# Mutating a nanobody against a ribonuclease P protein

The target is the ribonuclease P protein component from Ignavibacteria.

Target sequence: MKRCGLSKSEKIKSKKDFERLFTKGTTYISSGKEIKINYAISVNAEFSGVSFAVAVSKKSGTAVWRNRIKRLIRVSYRKNKSELVNICKSKRARLEIIFSPYELNQALKKHVKLNDIEPTVIEIITKLKYIV

Starting nanobody, numbered sequentially along the chain: QVKLQESGGGLVQPGESLTLSCAVSVRLSSFKAAGWYRQAPGKQREMVASISSDGTPYYLDSVKGRFTVSRDNTKNTVKLQMNSLKPEDTAIYYCNAFKDGRKLGIDYWGQGTQVTVSS

Predicted starting complex, target first:
């Protein structure tokens, strides 16, 4: 599996899947409240591993700002996903995750860098490893 | 009310050791994980070490091999043994306990203890 890439099975794309995760998935808000996730865990799934997406509300900032947040979260996830993916496969589980900014928007933080995001993504991934 | 109380912080020289301790006011076994975060001036708070209810640890890469996290469910304490301390380890260290709820995950925090490693 390539460290920087995501296959089609590793991406959440359907409107139905987004809606299901937002309404019926489990919510976790990071310790610093910058990022939340909506996630679901299924056992004995036909696909084992992690399916991932980032959702950023139009209200959080300009398109440029929102696209930067999406990119930083995606980079942070791809750099740090490997052990979580392996745990899911060994347990024959599918983990679906949507990352979203929570108490993070352009008004609060105009200039966002990788070091502002990656520690929070690592926290979330580490906690997910405990619950799979 | 869940309360976490840190102790053991202080000023040390490079290469020295410290042990941080965190007393948890309720049964530690009710938490999915517990551990330690730190925040240096001007930096984001980061998870330093965590230990799950089944004993599985996590360590930040920069502290692997130097720090050891442990939990004692009988005494309701979480400890961080910090060996070979470096000036870059200077930060406020916070005890954290994480409970994954069916609807919400909840983090509990101590007030923090200062660790200073002189340069």
């Amino acid at each position: 599996m390539k460290r920087c890439g995501l296959s089609k099975s590793e991406k959440i794309k359907s409107k139905k899947d987004f809606e299901r995760l937002f309404t019926k998935g489990t919510t976790y808000i990071s310790s610093g409240k910058e990022i939340k996730i909506n996630y679901a865990i299924s056992v004995n799934a036909e696909f084992s591993g992690v399916s991932f997406a980032v959702a950023v509300s139009k209200k959080s900032g300009t398109a440029v700002w929102r696209n930067r947040i999406k990119r930083l979260i995606r980079v942070s996830y791809r750099k740090n996903k490997s052990e979580l993916v392996n745990i899911c496969k060994s347990k024959r589980a599918r983990l679906e995750i949507i990352f979203s900014p929570y108490e993070l928007n352009q008004a609060l933080k105009k200039h966002v860098k990788l070091n502002d995001i990656e520690p929070t993504v690592i926290e979330i991934i580490t906690k997910l490893k405990y619950i799979v | 009310q869940v309360k976490l109380q840190e102790s053991g912080g202080g000023l040390v020289q490079p290469g020295e050791s410290l042990t941080l301790s965190c007393a948890v006011s309720v049964r530690l076994s009710s938490f999915k994980a517990a551990g330690w975060y730190r925040q240096a001036p001007g930096k984001q708070r980061e998870m330093v070490a965590s230990i799950s209810s089944d004993g599985t640890p996590y360590y930040l890469d920069s502290v692997k091999g130097r720090f050891t996290v442990s939990r004692d469910n009988t005494k309701n304490t979480v400890k961080l043994q910090m060996n070979s301390l470096k000036p870059e380890d200077t930060a406020i260290y916070y005890c954290n306990a994480f409970k994954d709820g069916r609807k919400l995950g909840i983090d509990y925090w101590g007030q923090g203890t200062q660790v200073t490693v002189s340069s």

All structures and outcomes here come from computation, and none was measured by experiment.

## K32Y + S52R + G105N

Problem: The binder's K32 (CDR1) rests against target Y130 and I131, S52 (CDR2) meets Y130, and G105 (CDR3) grazes T27 and Y28. Is K32Y + S52R + G105N an improvement or a regression over the starting design?

Solution: A predicted regression. Y32 adds a hydrogen bond to the target's Y130 backbone, and N105 bonds to T27 and Y39. However, R52 sits near the target's positively charged K91. Repulsion may outweigh the gains, though no mutation is tested alone.

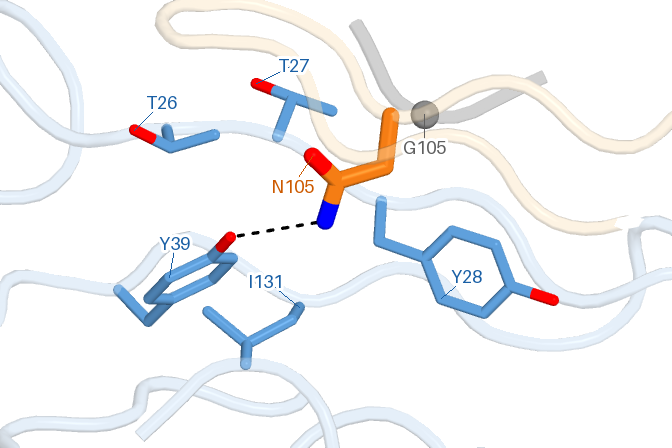
G105N near target T27, Y28 and Y39, with the old side chain gray, the new one orange and target residues blue. The close-ups each come from a single predicted structure, whose polar contacts are dashed; only those that persist from model to model count as bonds in the text.

## A33S + F98I + D107M

Problem: Binder A33 (CDR1) touches target Y130. In CDR3, F98 lies against Y28 and K127, while D107 hydrogen-bonds to Y28 and forms a salt bridge with K127. Is A33S + F98I + D107M better, worse or the same for binding?

Solution: Far worse, by prediction, with no reliable binding arrangement. Removing an aromatic ring and a salt bridge together probably leaves target K127 poorly partnered, but the blame cannot be divided.

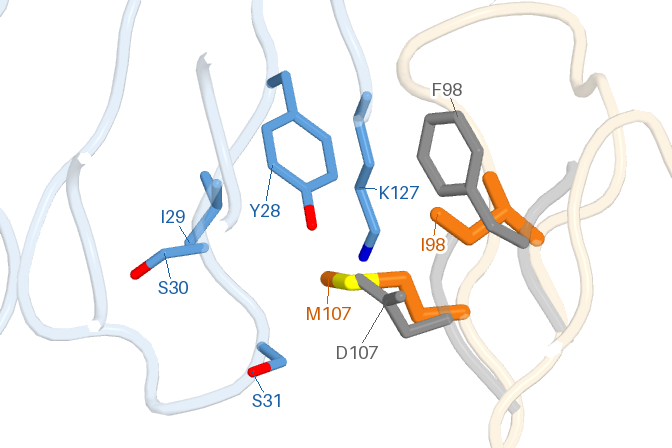
D107M and F98I overlaid near target Y28, S31 and K127.

## P57T

Problem: Binder P57 (CDR2) only brushes target Y130. What does P57T do to complex formation?

Solution: Complex formation is predicted to be favoured, and this variant becomes the current lead. T57 makes no consistent target contact, and binder M47 loses its contact with K127, so the contacts do not explain the gain. Replacing proline may let the backbone settle more comfortably.

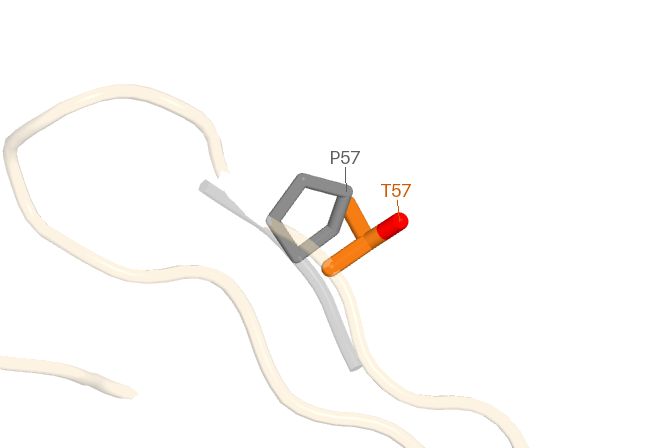
P57T, with no target residue near enough to be drawn.

## F98E

Problem: The ring of binder F98 lies against target Y28 and K127. Would F98E hurt the binder's grip?

Solution: Yes, it is predicted to weaken binding severely, and no convincing complex emerges. Glutamate might seem a natural partner for lysine, but much of a lysine side chain is hydrocarbon. The site probably needs a nonpolar face and penalizes a buried charge.

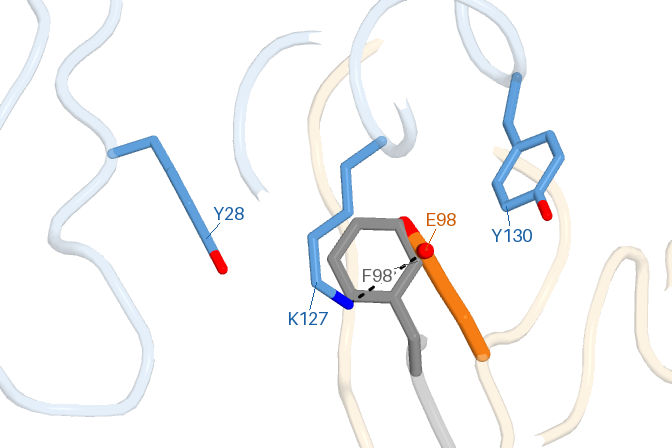
F98E beside target Y28, K127 and Y130.

## S50R + Y58F + F98W

Problem: In the binder's CDR2, S50 hydrogen-bonds to target Y130 and Y58 leans on I122 and T126. F98 meets Y28 and K127. Does S50R + Y58F + F98W damage the interface?

Solution: Yes, predicted binding suffers badly, with no dependable placement on the target. Arginine and tryptophan both add bulk and may crowd the target helix, although their effects cannot be separated from that of Y58F.

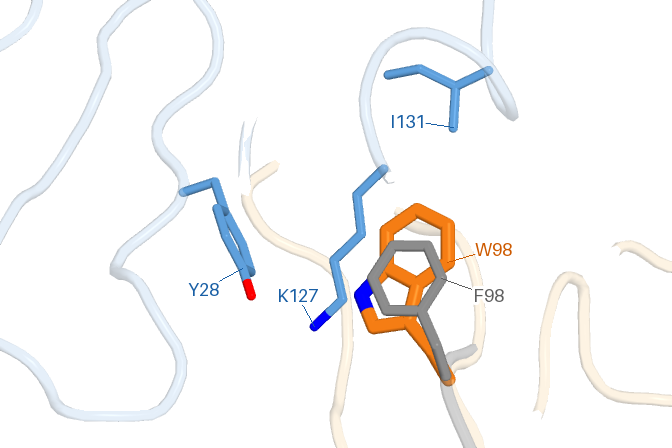
F98W overlaid near target Y28, K127 and I131.

## A33S + T56F + L104R

Problem: Binder A33 contacts target Y130, T56 (CDR2) skims the same ring, and L104 (CDR3) nestles against Y28, Y39 and I131. Does A33S + T56F + L104R improve on the current lead or fall behind it?

Solution: It is predicted to fall far behind. The nanobody docks differently, with S33 at target T23, F56 on F22 and R104 lacking a stable partner. These contacts probably reflect loss of the original fit, and no single mutation can be blamed.

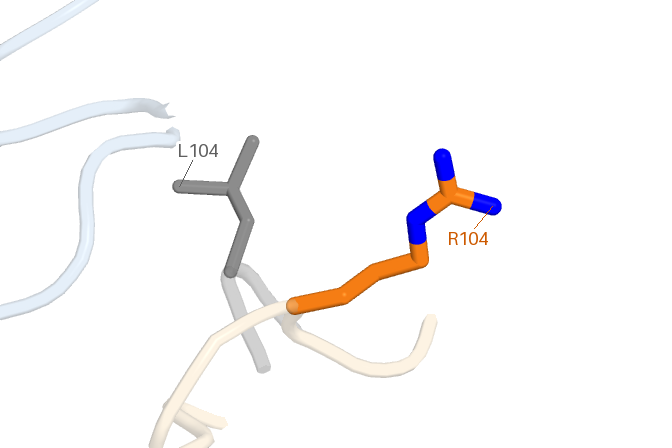
L104R in superposed models, with no target residue close enough to show.

## S52Y

Problem: The binder's small S52 sits against target Y130. Is S52Y better, worse or the same?

Solution: Much worse in the prediction, which finds no trustworthy complex. Two tyrosines can stack, but only given room. This position probably has little, consistent with the earlier setback involving S52R.

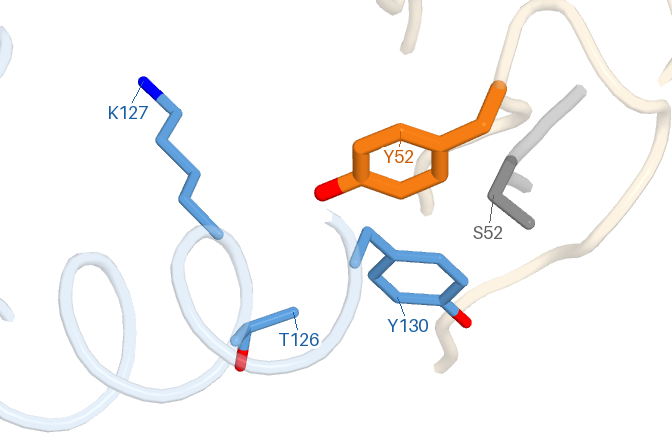
S52Y beside target T126, K127 and Y130.

## L104E

Problem: Binder L104 makes hydrophobic contact with target Y28, Y39 and I131. How does L104E affect complex formation?

Solution: It is predicted to favour the complex, so L104E joins P57T in the current lead. E104 only grazes target T26 and T27, but its surroundings shift. Binder R102 gains a backbone hydrogen bond to T26, F98 reaches I131 and Y37 meets S31, while K32 eases off Y130. The benefit may come from CDR3 resettling, since the glutamate forms no salt bridge.

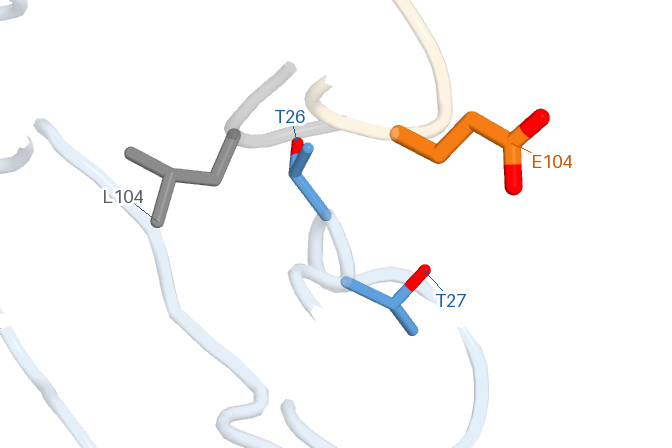
L104E in superposed models, near target T26 and T27.

## K32F

Problem: In the current lead, binder K32 makes only glancing contact with target Y130. Would K32F loosen the binder's hold?

Solution: Yes, weaker binding is predicted. F32 reaches target I131, but the backbone hydrogen bond from binder R102 to T26 disappears. The new hydrophobic contact may not repay the disturbance to CDR3.

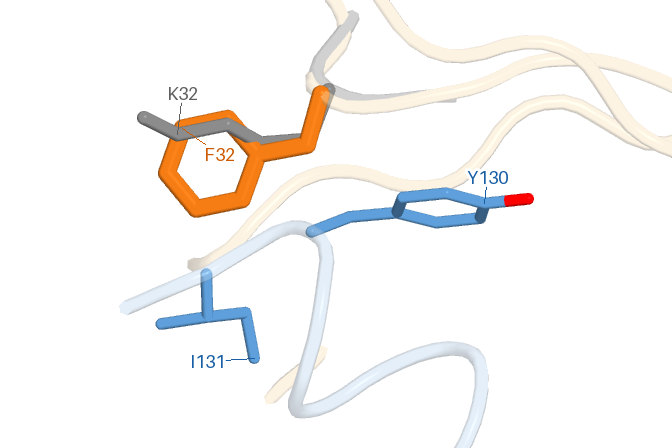
K32F next to target Y130 and I131.

## Y58M + D100Y + G105I

Problem: Binder Y58 rests on target I122 and T126. D100 (CDR3) hydrogen-bonds to Y39 and touches I131, and G105 pairs its backbone with T27. Does Y58M + D100Y + G105I harm the interface?

Solution: No, binding is predicted to hold about level, and the current lead stays. M58 contacts target T126, K129 and Y130, and I105 contacts Y28, K127 and I131. Y100 keeps I131 but loses the bond to Y39, and the binder's framework Y37 loses its hydrogen bonds to E123 and K127. Added packing and lost polar contacts may cancel.

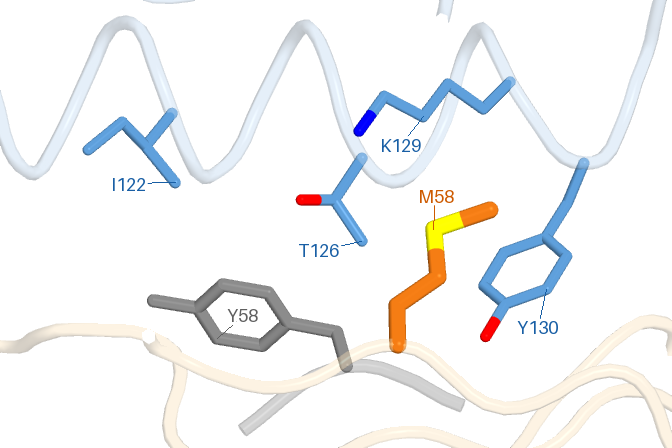
Y58M among target I122, T126, K129 and Y130.

## A33R

Problem: The methyl group of binder A33 touches target Y130. Is A33R a step forward or back?

Solution: A large predicted step back, leaving no credible docking. Arginine probably cannot fit a space suited to alanine, and it would bring positive charge toward target K127.

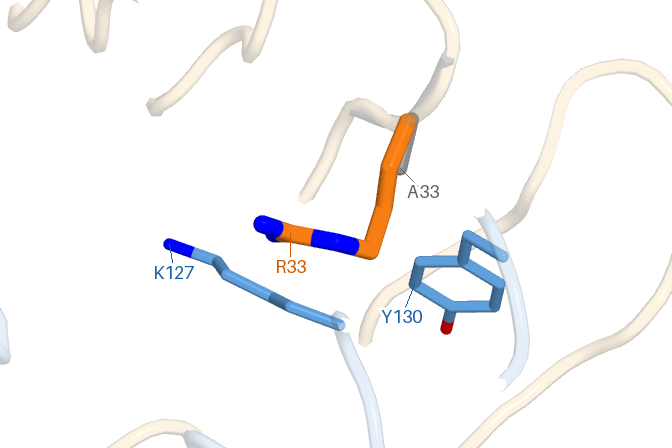
A33R overlaid near target K127 and Y130.

## K103R

Problem: Binder K103 (CDR3) forms a backbone-to-backbone hydrogen bond with target T27. Is K103R better, worse or the same?

Solution: About the same by prediction, so it is not kept. R103 retains that bond, touches target K24 and bonds to the backbones of T23 and G25, while binder R102 loses its bond to T26. This looks like an even trade.

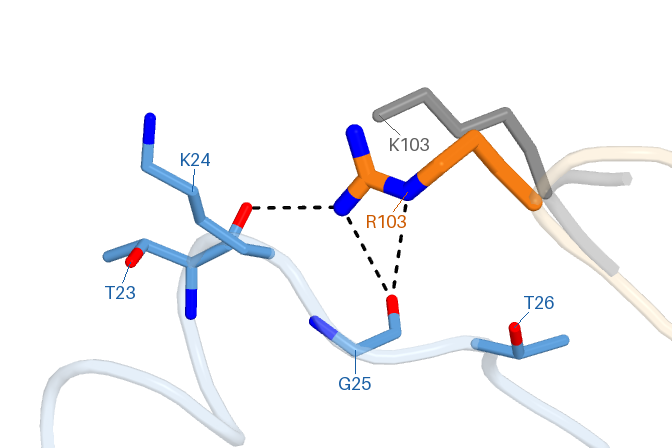
K103R alongside target T23, K24, G25 and T26.

## K32F + D100H + G105L

Problem: Binder K32 grazes target Y130, D100 bonds to Y39 and touches I131, and G105 pairs with the T27 backbone. What does K32F + D100H + G105L do to complex formation?

Solution: Complex formation is predicted to be favoured, and all three mutations enter the current lead. H100 keeps the bond to target Y39. L105 keeps the backbone pairing and adds contact with Y28 and I131, which F32 also touches. Binder S50 and Y58 gain backbone hydrogen bonds with Y130, F98 trades Y28 for Y130, and R102 releases T26.

A fuller hydrophobic cluster around target I131 may explain the gain. Since K32F alone was unfavourable, either its companions outweigh it or they change how it fits.

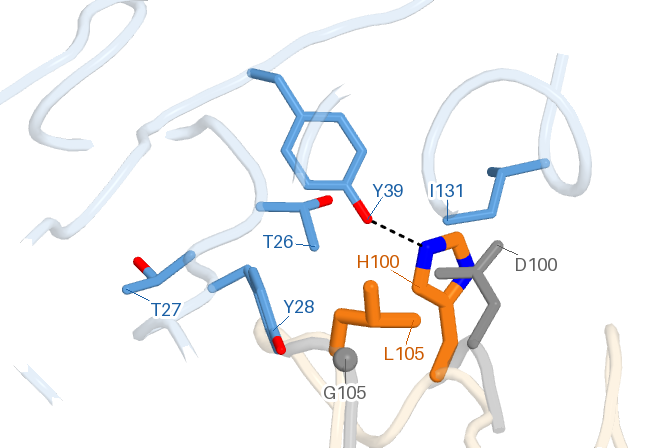
G105L and D100H near target T27, Y28, Y39 and I131.

## F98Y

Problem: Binder F98 now lies against target K127, Y130 and I131. Would F98Y hurt the binder's grip?

Solution: Yes, predicted binding weakens sharply. The nanobody takes up a different position, with Y98 against target F22. The only addition is a hydroxyl, which suggests that the original site lacks either the room or a hydrogen-bond partner for it.

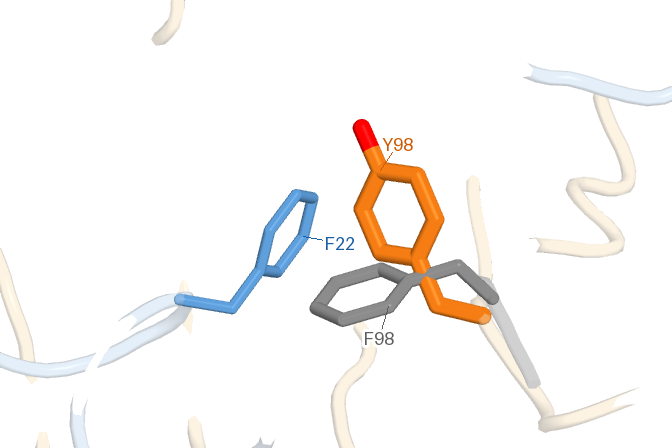
F98Y in superposed models, with target F22.

## S50A

Problem: Binder S50 touches target Y130 and hydrogen-bonds to it. Does S50A damage the interface?

Solution: No, binding likely holds according to the model, and the current lead is unchanged. A50 loses the hydrogen bonds but still sits against target Y130. Small size appears to matter more here than the hydroxyl.

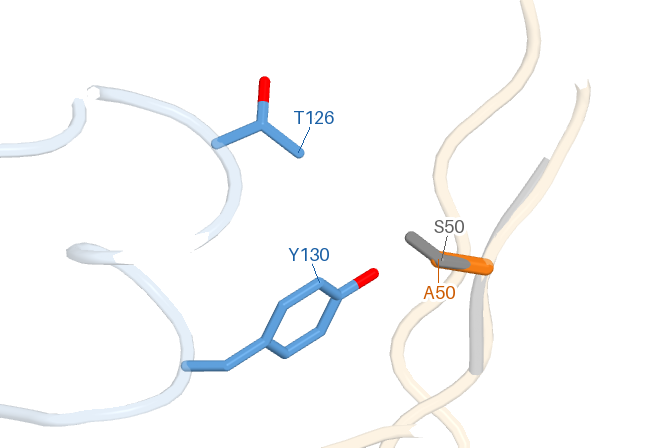
S50A beside target T126 and Y130.

## K103R

Problem: In the current lead, binder K103 touches target K24 and bonds to the backbones of T23 and T27. Is K103R an improvement or a regression in this setting?

Solution: Neither; it is predicted to perform on par, and lysine stays. R103 preserves these contacts and adds a bond to the target's G25 backbone. An extra bond at a probably exposed edge may be worth little, because water competes for the same groups.

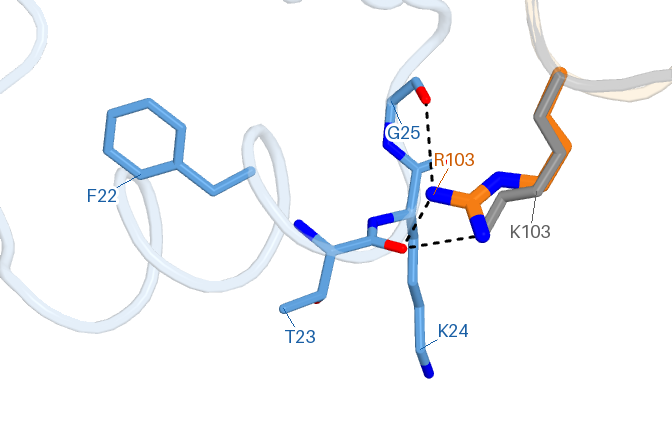
K103R near target F22, T23, K24 and G25.

## T57H + F98Y + L105H

Problem: Binder T57 brushes target Y130, F98 contacts K127, Y130 and I131, and L105 pairs with T27 while touching Y28 and I131. Is T57H + F98Y + L105H better, worse or the same?

Solution: Far worse by prediction, with no well-defined complex. F98Y was very damaging alone and could account for this. A polar histidine at 105 may also disturb the hydrophobic cluster, but neither histidine is tested separately.

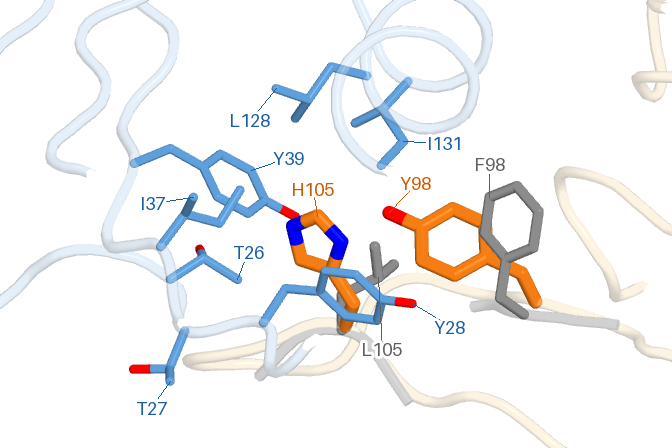
L105H and F98Y overlaid near target Y28, Y39, L128 and I131.

## What this target wants from a binder

The best design carries K32F + P57T + D100H + L104E + G105L. It is predicted to bind far better than the starting nanobody, with a confidently modelled interface.

Final sequence: QVKLQESGGGLVQPGESLTLSCAVSVRLSSFFAAGWYRQAPGKQREMVASISSDGTTYYLDSVKGRFTVSRDNTKNTVKLQMNSLKPEDTAIYYCNAFKHGRKELIDYWGQGTQVTVSS

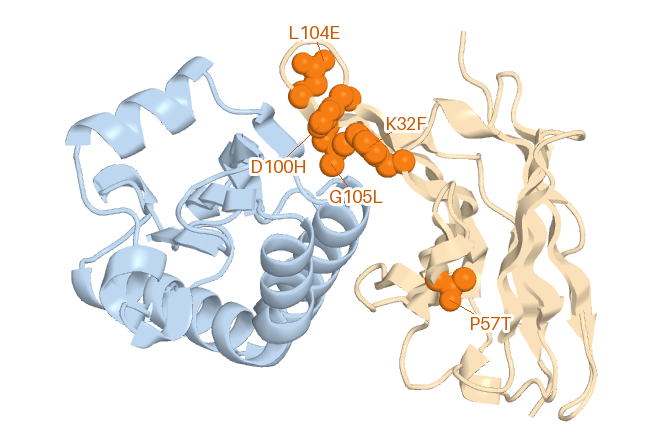
The whole final complex, with the target pale blue, the binder pale orange and the mutated side chains as orange spheres.

The predictions favour a close fit against the target helix bearing E123, T126, K127, Y130 and I131. At binder position 98 they favour phenylalanine, as every variant replacing it fares much worse. Around target Y130, they favour small residues at binder positions 33, 50 and 52, with serine or alanine serving at 50. Binder F32 and L105 cover target I131, a pairing supported only in combination with H100.

Polar contacts surround this core. Binder Y37 bonds to target E123 and K127, D107 to Y28 and K127, and H100 to Y39, while the backbones of 103 and 105 pair with the target strand at T27. Lysine and arginine serve equally at binder position 103. Threonine is favoured over proline at 57 and glutamate over leucine at 104, probably through indirect effects.

The predictions argue against bulk at binder positions 33 and 52, against a charge or hydroxyl at 98, and against taking extra contacts alone as a sign of tighter binding.